The target was a bacterial phage regulatory protein of the AlpA family, or possibly one domain of it, with this sequence: MKSIPTSNILPASGFVRLSHIIGNSKTNPPIPAIIPVSKSTWWAGVKSGRFPKPIKLGPRTTAWRVEDILNLISRSQVIKHENEQDTTDTE

Its binding site combined helical, strand and loop surfaces, and was faced by an antibody Fv that started as: VH: QVQLVQSGAEVKKPGASVKVSCKASGYTFTDHVIHWVRQAPGQGLEWMGYINPKTGITKYNEKFKGKATMTSDTSASTAYMELSSLRSDDTAVYYCARRDSFSTYALLYWGQGTTVTVSS VL: DIVMTQSPSTLSASVGDRVTITCKASQSISDNLAWYQQKPGKAPKLLISDASKLESGVPSRFSGSGSGTEFTLTISSLQPDDFATYFCQQDFLYPYTFGQGTKLEIK

Co-folded model of the target and the binder:
Amino acid sequence: MKSIPTSNILPASGFVRLSHIIGNSKTNPPIPAIIPVSKSTWWAGVKSGRFPKPIKLGPRTTAWRVEDILNLISRSQVIKHENEQDTTDTE
Amino acid sequence: QVQLVQSGAEVKKPGASVKVSCKASGYTFTDHVIHWVRQAPGQGLEWMGYINPKTGITKYNEKFKGKATMTSDTSASTAYMELSSLRSDDTAVYYCARRDSFSTYALLYWGQGTTVTVSS
Amino acid sequence: DIVMTQSPSTLSASVGDRVTITCKASQSISDNLAWYQQKPGKAPKLLISDASKLESGVPSRFSGSGSGTEFTLTISSLQPDDFATYFCQQDFLYPYTFGQGTKLEIK
């Protein structure tokens, strides 16, 4: 049961915007990534079903459900593949 | 082949409680939330809430807070919904359901339903 | 809560007829609308997701359209297997809500 603790960096509401998912190093202060992928990788994953479909809250307001981001983080394939270290090296 | 298999019909008296089970197979149980939906006799469908089996996080329809308690047992790949302080208007069929994938929010996989009858 | 209103509540039709069932949301839900078919004693069966996306294995005589607040389910030529109750459901905001249902009966 080893999940990344994400409650400290996700909003209390039910929605999160893209910049708070993939981060934005150009803001002040910088927004850290929860899922450290490029914008193009993110949208390719949305199209393929690897990443969650967004909700259009308004004409210029696209967001994701916090539950879907939490589910994505908790899936073994996403968490395990984001760890670049070989787990056998840690013995 | 995703399957959701629910526990059998229950007949209860007012004031009792009931725990409906939903055993999942054909996928990694902790990868998907389980939704619960009820249908009273001759009536439409009502969404009751969901549980995330990995985290234990729940979301309840406000209407069912205090009535329904959703839990899961990851070692058994089983979600549960307990109804407390049963009344005759809790008589309904209770379904568990799961969405297909991240690509849609619609509920593709449904259990067969569990009929709960509350009568004196 | 987003109220989903279906019309008609009951629809009598004959095999071969074209039928349309409508569903109205109390606020915009974009395309976050699903259609389900339910036969007596059975669980709901997903027909249409995202307002218009036909689910795998659902006959092409079923189609969905609409966006925002008004949605339709159309069956282009009724078959005997299509006599059932149909529900729309919004999956835009919690709590998810269903229409009251449309019972499609043989005339």
């Amino acid at each position: 049961m080893k999940s990344i603790p994400t409650s400290n960096i996700l909003p209390a509401s039910g929605f999160v915007r893209l910049s708070h998912i993939i981060g934005n190093s150009k803001t002040n202060p910088p927004i850290p990534a929860i899922i450290p992928v490029s914008k193009s990788t993110w949208w390719a994953g949305v199209k393929s079903g690897r990443f969650p479909k967004p909700i259009k809250l308004g004409p210029r307001t696209t967001a994701w459900r916090v539950e879907d981001i939490l589910n994505l983080i908790s899936r073994s394939q996403v968490i395990k593949h984001e760890n670049e270290q070989d787990t056998t090296d840690t013995e | 082949q995703v399957q959701l298999v629910q526990s059998g019909a229950e007949v209860k008296k007012p004031g009792a409680s009931v725990k409906v089970s939903c055993k999942a197979s054909g996928y990694t149980f902790t990868d998907h939330v389980i939704h619960w939906v009820r249908q009273a006799p001759g009536q439409g469908l009502e969404w009751m809430g969901y549980i995330n089996p990995k985290t234990g996080i729940t979301k309840y329809n406000e209407k069912f807070k205090g009535k329904a308690t959703m839990t899961s047992d990851t070692s058994a790949s089983t979600a549960y919904m307990e109804l407390s302080s049963l009344r005759s208007d809790d008589t309904a069929v209770y379904y568990c359901a799961r969405r297909d994938s991240f690509s849609t929010y619609a509920l593709l996989y449904w259990g067969q339903g569990t009929t709960v009858t509350v009568s004196s | 809560d987003i109220v989903m209103t279906q019309s008609p509540s009951t629809l009598s039709a004959s095999v071969g007829d074209r039928v349309t069932i409508t569903c109205k949301a109390s606020q915009s839900i974009s395309d976050n609308l699903a259609w389900y078919q339910q036969k007596p004693g059975k669980a709901p069966k997903l027909l249409i997701s995202d307002a218009s996306k036909l689910e795998s294995g659902v006959p092409s005589r079923f189609s969905g359209s609409g966006s925002g607040t008004e949605f339709t389910l159309t069956i282009s030529s009724l078959q005997p297997d299509d006599f059932a109750t149909y529900f729309c459901q919004q999956d835009f905001l919690y709590p998810y809500t269903f229409g009251q249902g449309t019972k499609l009966e043989i005339k």

Every structure and effect on binding described here was computed, and none was measured. Binder residues carry H: or L: for the heavy or light chain and are numbered sequentially along each, without an antibody numbering scheme. Residues with no prefix belong to the target.

The site's helical part presented Glu67, Asp68, Leu70, Asn71, Leu72, Ser74 and Arg75. Its strand ran from Ile55 to Leu57, and loops supplied Phe15, Gly49 through Pro54, and Arg65. Broadly, the heavy chain lay against the helix and the loop around Pro52, while the light chain covered the strand and Phe15. Each variant was compared with its parent, the best design up to that point.

Against the starting parent, the H:Y105F variant lost heavily on predicted affinity. H:Tyr105, in CDR-H3, had rested against Lys53, Ile55 and Arg65 and hydrogen-bonded to the backbone of Lys53. Phenylalanine keeps the ring and lacks only the hydroxyl, which suggests that the hydrogen bond mattered. The variant could not be placed reliably on the target, so this reading, as in any such case, rests on the parent's contacts.

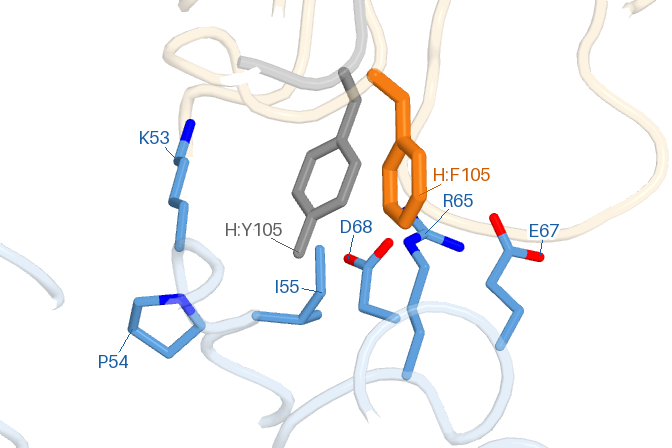
H:Y105F overlaid on the parent's pose near Lys53, Ile55 and Arg65, with the old side chain gray, the new one orange and target residues blue. In every panel, a dashed line is a polar contact in that particular model; some don't hold up in repeat predictions, and the text doesn't count them.

H:F102Y was predicted to leave the Fv a much poorer binder. H:Phe102, also in CDR-H3, had nestled among Phe51, Pro52, Leu72 and Arg75, with a main-chain hydrogen bond to the backbone of Lys53. No dependable complex emerged for tyrosine. A hydroxyl at the ring's tip may have had to shed water in this largely nonpolar setting without finding a partner.

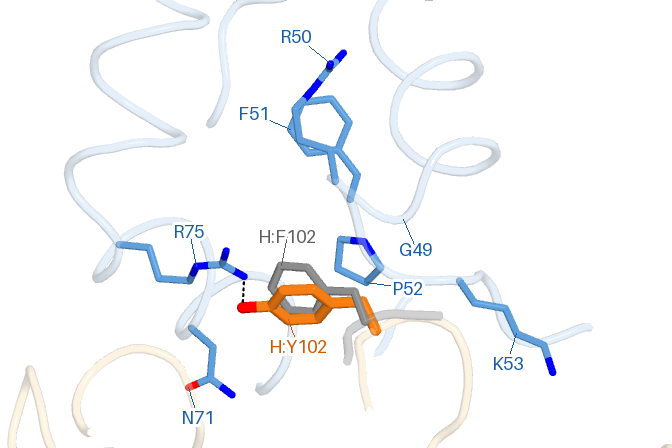
H:F102Y with the target's Phe51, Pro52, Lys53 and Arg75.

Once H:Y105N was introduced, the Fv became a far weaker binder in the prediction, and its position was uncertain. Asparagine can form hydrogen bonds, but it was probably too short to reach the Lys53 backbone or cover Ile55 and Arg65 as tyrosine had.

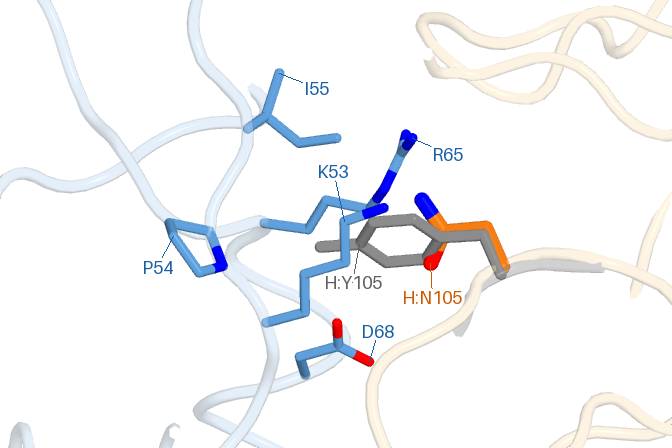
H:Y105N laid onto the parent's pose, beside Lys53, Ile55 and Arg65.

The H:F102R variant fell far behind the parent on computed affinity and had no settled binding mode. Arginine replaced the ring next to Phe51 and Leu72 with a flexible, charged chain. Burying a charge is costly, and the like charge of Arg75 may have added to the penalty.

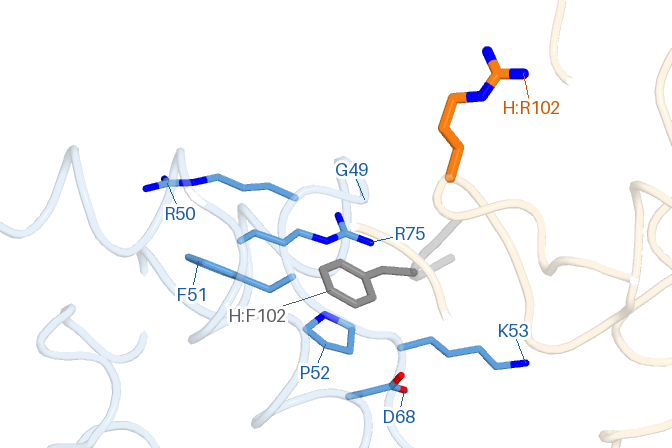
H:F102R on the parent's pose, among Phe51, Pro52, Asp68 and Arg75.

H:Y105M was expected to make a much poorer binder than the parent. Its contacts could not be established. Methionine offers hydrophobic bulk, but that was apparently no substitute for a flat ring against Lys53, Ile55 and Arg65 with a hydroxyl aimed at the target's backbone.

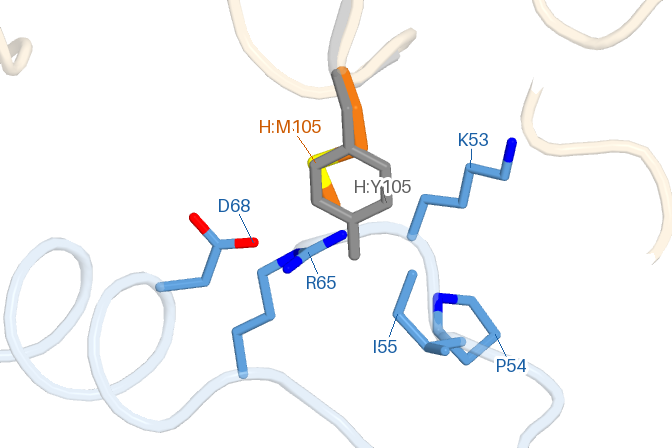
H:Y105M superimposed on the parent's pose, with Lys53, Pro54, Ile55 and Arg65.

With H:R99Y, modelled binding became far weaker. H:Arg99 of CDR-H3 had formed a salt bridge with Asp68 on the helix. The variant gave no trustworthy pose, but a neutral tyrosine would presumably have left that carboxylate without its countercharge.

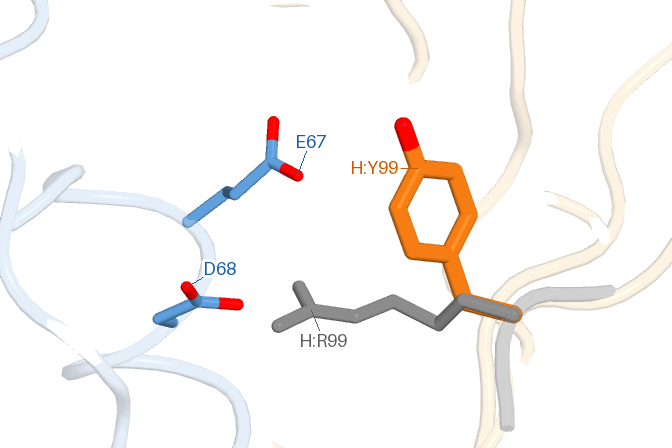
H:R99Y on the parent's pose, next to Glu67 and Asp68.

Against the parent, the L:D31Y variant lost on predicted affinity, plainly but less severely than the preceding variants. L:Asp31 in CDR-L1 had only grazed Lys53, and the variant's placement was unreliable, so the contacts explain little. One possibility is that the aspartate attracted the lysine's charge from a short distance.

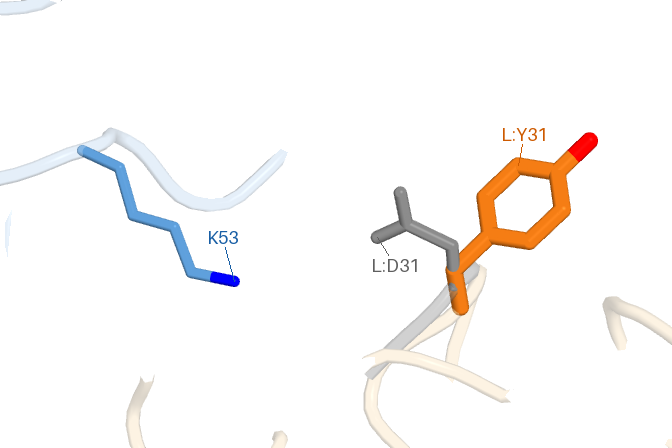
L:D31Y beside the target's Lys53.

H:Y105Q was predicted to leave a far poorer binder, with no well-defined complex. Glutamine reaches farther than asparagine and can donate a hydrogen bond, yet it did not stand in for the tyrosine at Lys53. Polarity without the ring seemed as inadequate as the ring without its hydroxyl.

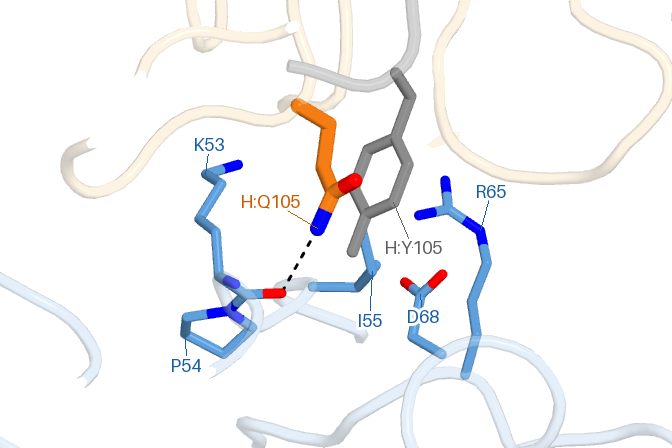
H:Y105Q with Lys53, Pro54, Ile55 and Arg65.

Once L:Y94F was made, computed binding weakened greatly. L:Tyr94 in CDR-L3 had both leaned on Glu67 and hydrogen-bonded to it. The new geometry was unresolved, but since only the hydroxyl was removed, the lost bond is the likely cause. A phenolic hydroxyl is a good donor for an acidic partner.

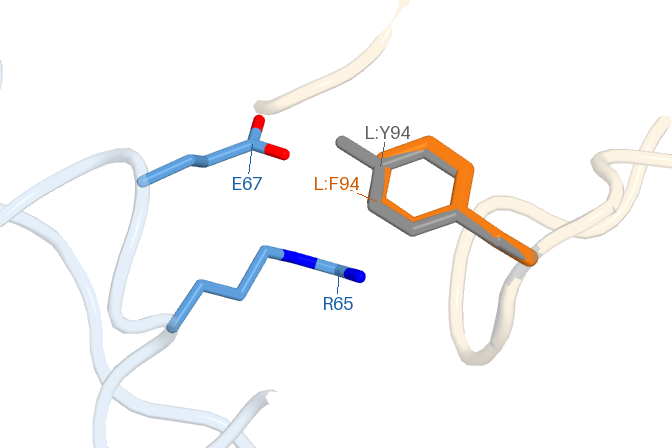
L:Y94F overlaid on the parent's pose, near Arg65 and Glu67.

The H:F102I variant lost to the parent by a wide margin on predicted affinity and could not be positioned with confidence. Isoleucine is hydrophobic, but its shorter, branched shape probably could not reproduce the broad contact of a ring with Phe51, Pro52, Leu72 and Arg75.

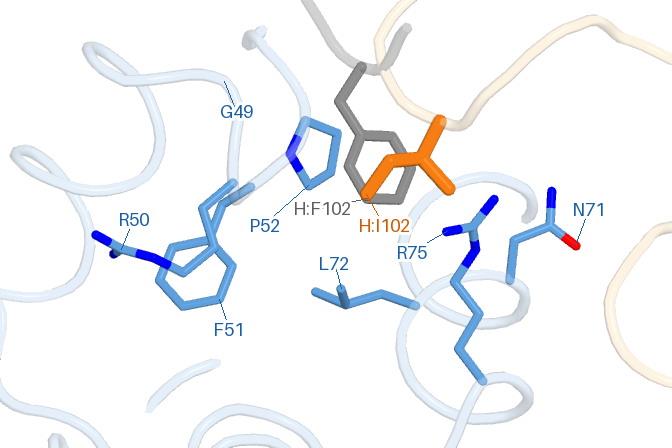
H:F102I among Phe51, Pro52, Leu72 and Arg75.

H:K54A was predicted to make the Fv a far better binder, and this variant became the parent. H:Lys54 in CDR-H2 had lain against Ser74 and hydrogen-bonded to its backbone, whereas alanine hardly reached it. Elsewhere, H:Tyr105 gained a hydrogen bond to the Pro54 backbone and L:Tyr96 came against Arg65. Removing a long, charged side chain may have let the whole Fv seat more closely. A residue can thus make a hydrogen bond and still cost more than it contributes.

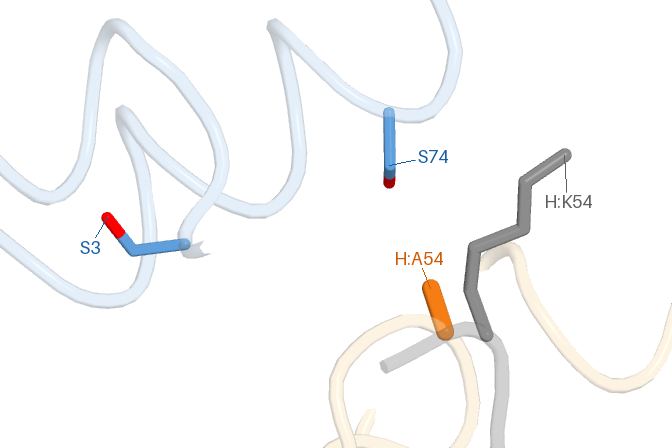
H:K54A with the target's Ser3 and Ser74.

Once H:N52L was added, the Fv became a tighter binder in the prediction, and the change was carried forward with H:K54A. H:Asn52, also in CDR-H2, had merely brushed Asn71. Leucine settled against both Leu70 and Asn71, probably giving the nonpolar Leu70 a more suitable neighbour than an amide.

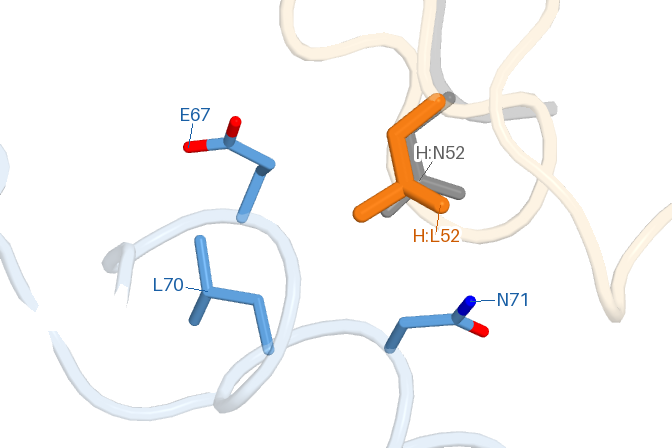
H:N52L facing Glu67, Leu70 and Asn71.

Against this new parent, the H:L52K variant lost heavily on modelled affinity and yielded no reliable arrangement. Lysine likely gave up leucine's compact fit against Leu70 and Asn71 while bringing a charge to a partly hydrophobic patch. Together with the asparagine result, this pointed to a preference for a nonpolar side chain.

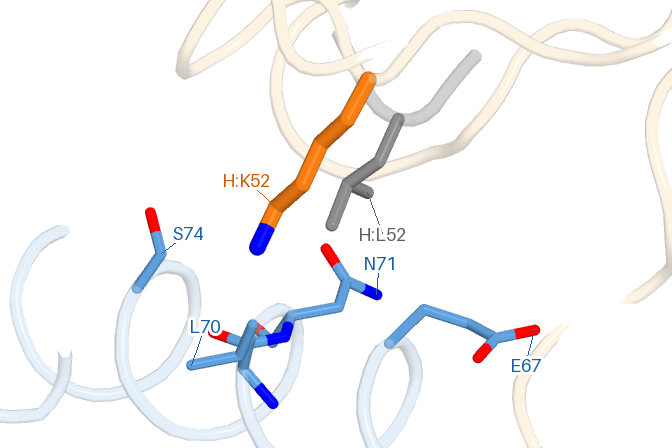
H:L52K near Glu67, Leu70, Asn71 and Ser74.

H:F102W was predicted to leave binding about unchanged, so the parent kept phenylalanine. In this parent, H:Phe102 touched Asp68 and Asn71 as well as its earlier partners. Tryptophan lost the Asp68 contact, retained the others, reached Arg50 and hydrogen-bonded to the backbone of Gly49. These additions brought no clear net gain. The pocket evidently had room for a larger ring, so tyrosine's trouble was more plausibly its hydroxyl than its size, although it had been tested in a different parent.

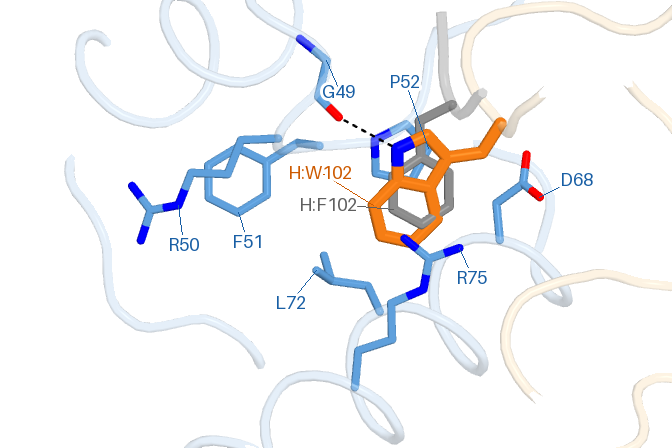
H:F102W with Gly49, Arg50, Phe51, Pro52, Leu72 and Arg75.

When H:R99Y was introduced again, now alongside H:Leu52 and H:Ala54, the Fv became a far weaker predicted binder. As before, the change removed the arginine paired with Asp68 and left the pose in doubt. The altered CDR-H2 apparently had not made that salt bridge dispensable.

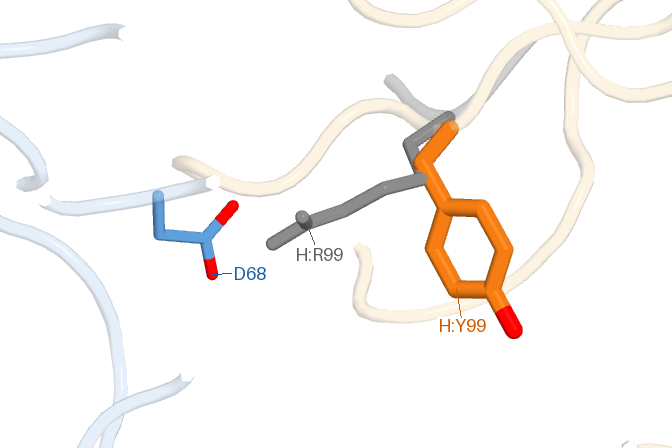
H:R99Y laid onto the parent's pose, beside Asp68.

The best design overall was H:N52L + H:K54A. It was predicted to bind far better than the start, although confidence in its modelled interface was only moderate. Its sequence was: VH: QVQLVQSGAEVKKPGASVKVSCKASGYTFTDHVIHWVRQAPGQGLEWMGYILPATGITKYNEKFKGKATMTSDTSASTAYMELSSLRSDDTAVYYCARRDSFSTYALLYWGQGTTVTVSS VL: DIVMTQSPSTLSASVGDRVTITCKASQSISDNLAWYQQKPGKAPKLLISDASKLESGVPSRFSGSGSGTEFTLTISSLQPDDFATYFCQQDFLYPYTFGQGTKLEIK

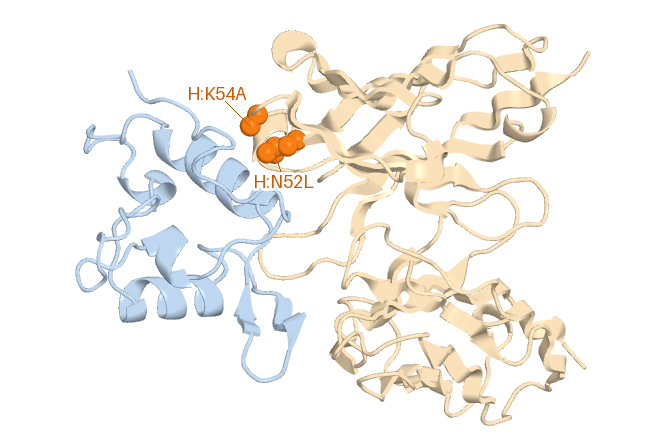
The whole final complex, with the target pale blue, the binder pale orange and the side chains changed by H:N52L + H:K54A as orange spheres.

Taken together, the predictions favored an interface built around CDR-H3: arginine at H:99 to pair with Asp68, phenylalanine or tryptophan at H:102 to fill the space by Phe51, Pro52 and Leu72, and tyrosine at H:105 to supply both a ring and a bond to the Lys53 backbone. In the light chain they favored tyrosine at L:94 for Glu67 and, less strongly, aspartate at L:31 near Lys53. Other contacts, including the salt bridge from L:Asp50 to Lys53 and L:Phe92 lying on the strand, persisted but were never tested. Along the helix, the preference was for a nonpolar leucine at H:52 and a small alanine at H:54.

The predictions argued against lysine at either of those CDR-H2 positions, against removing the hydroxyl of H:Tyr105 or L:Tyr94, and against trading the charge at H:99 or L:31 for tyrosine. They also disfavored tyrosine at H:102, and every nonaromatic side chain tried at H:102 or H:105.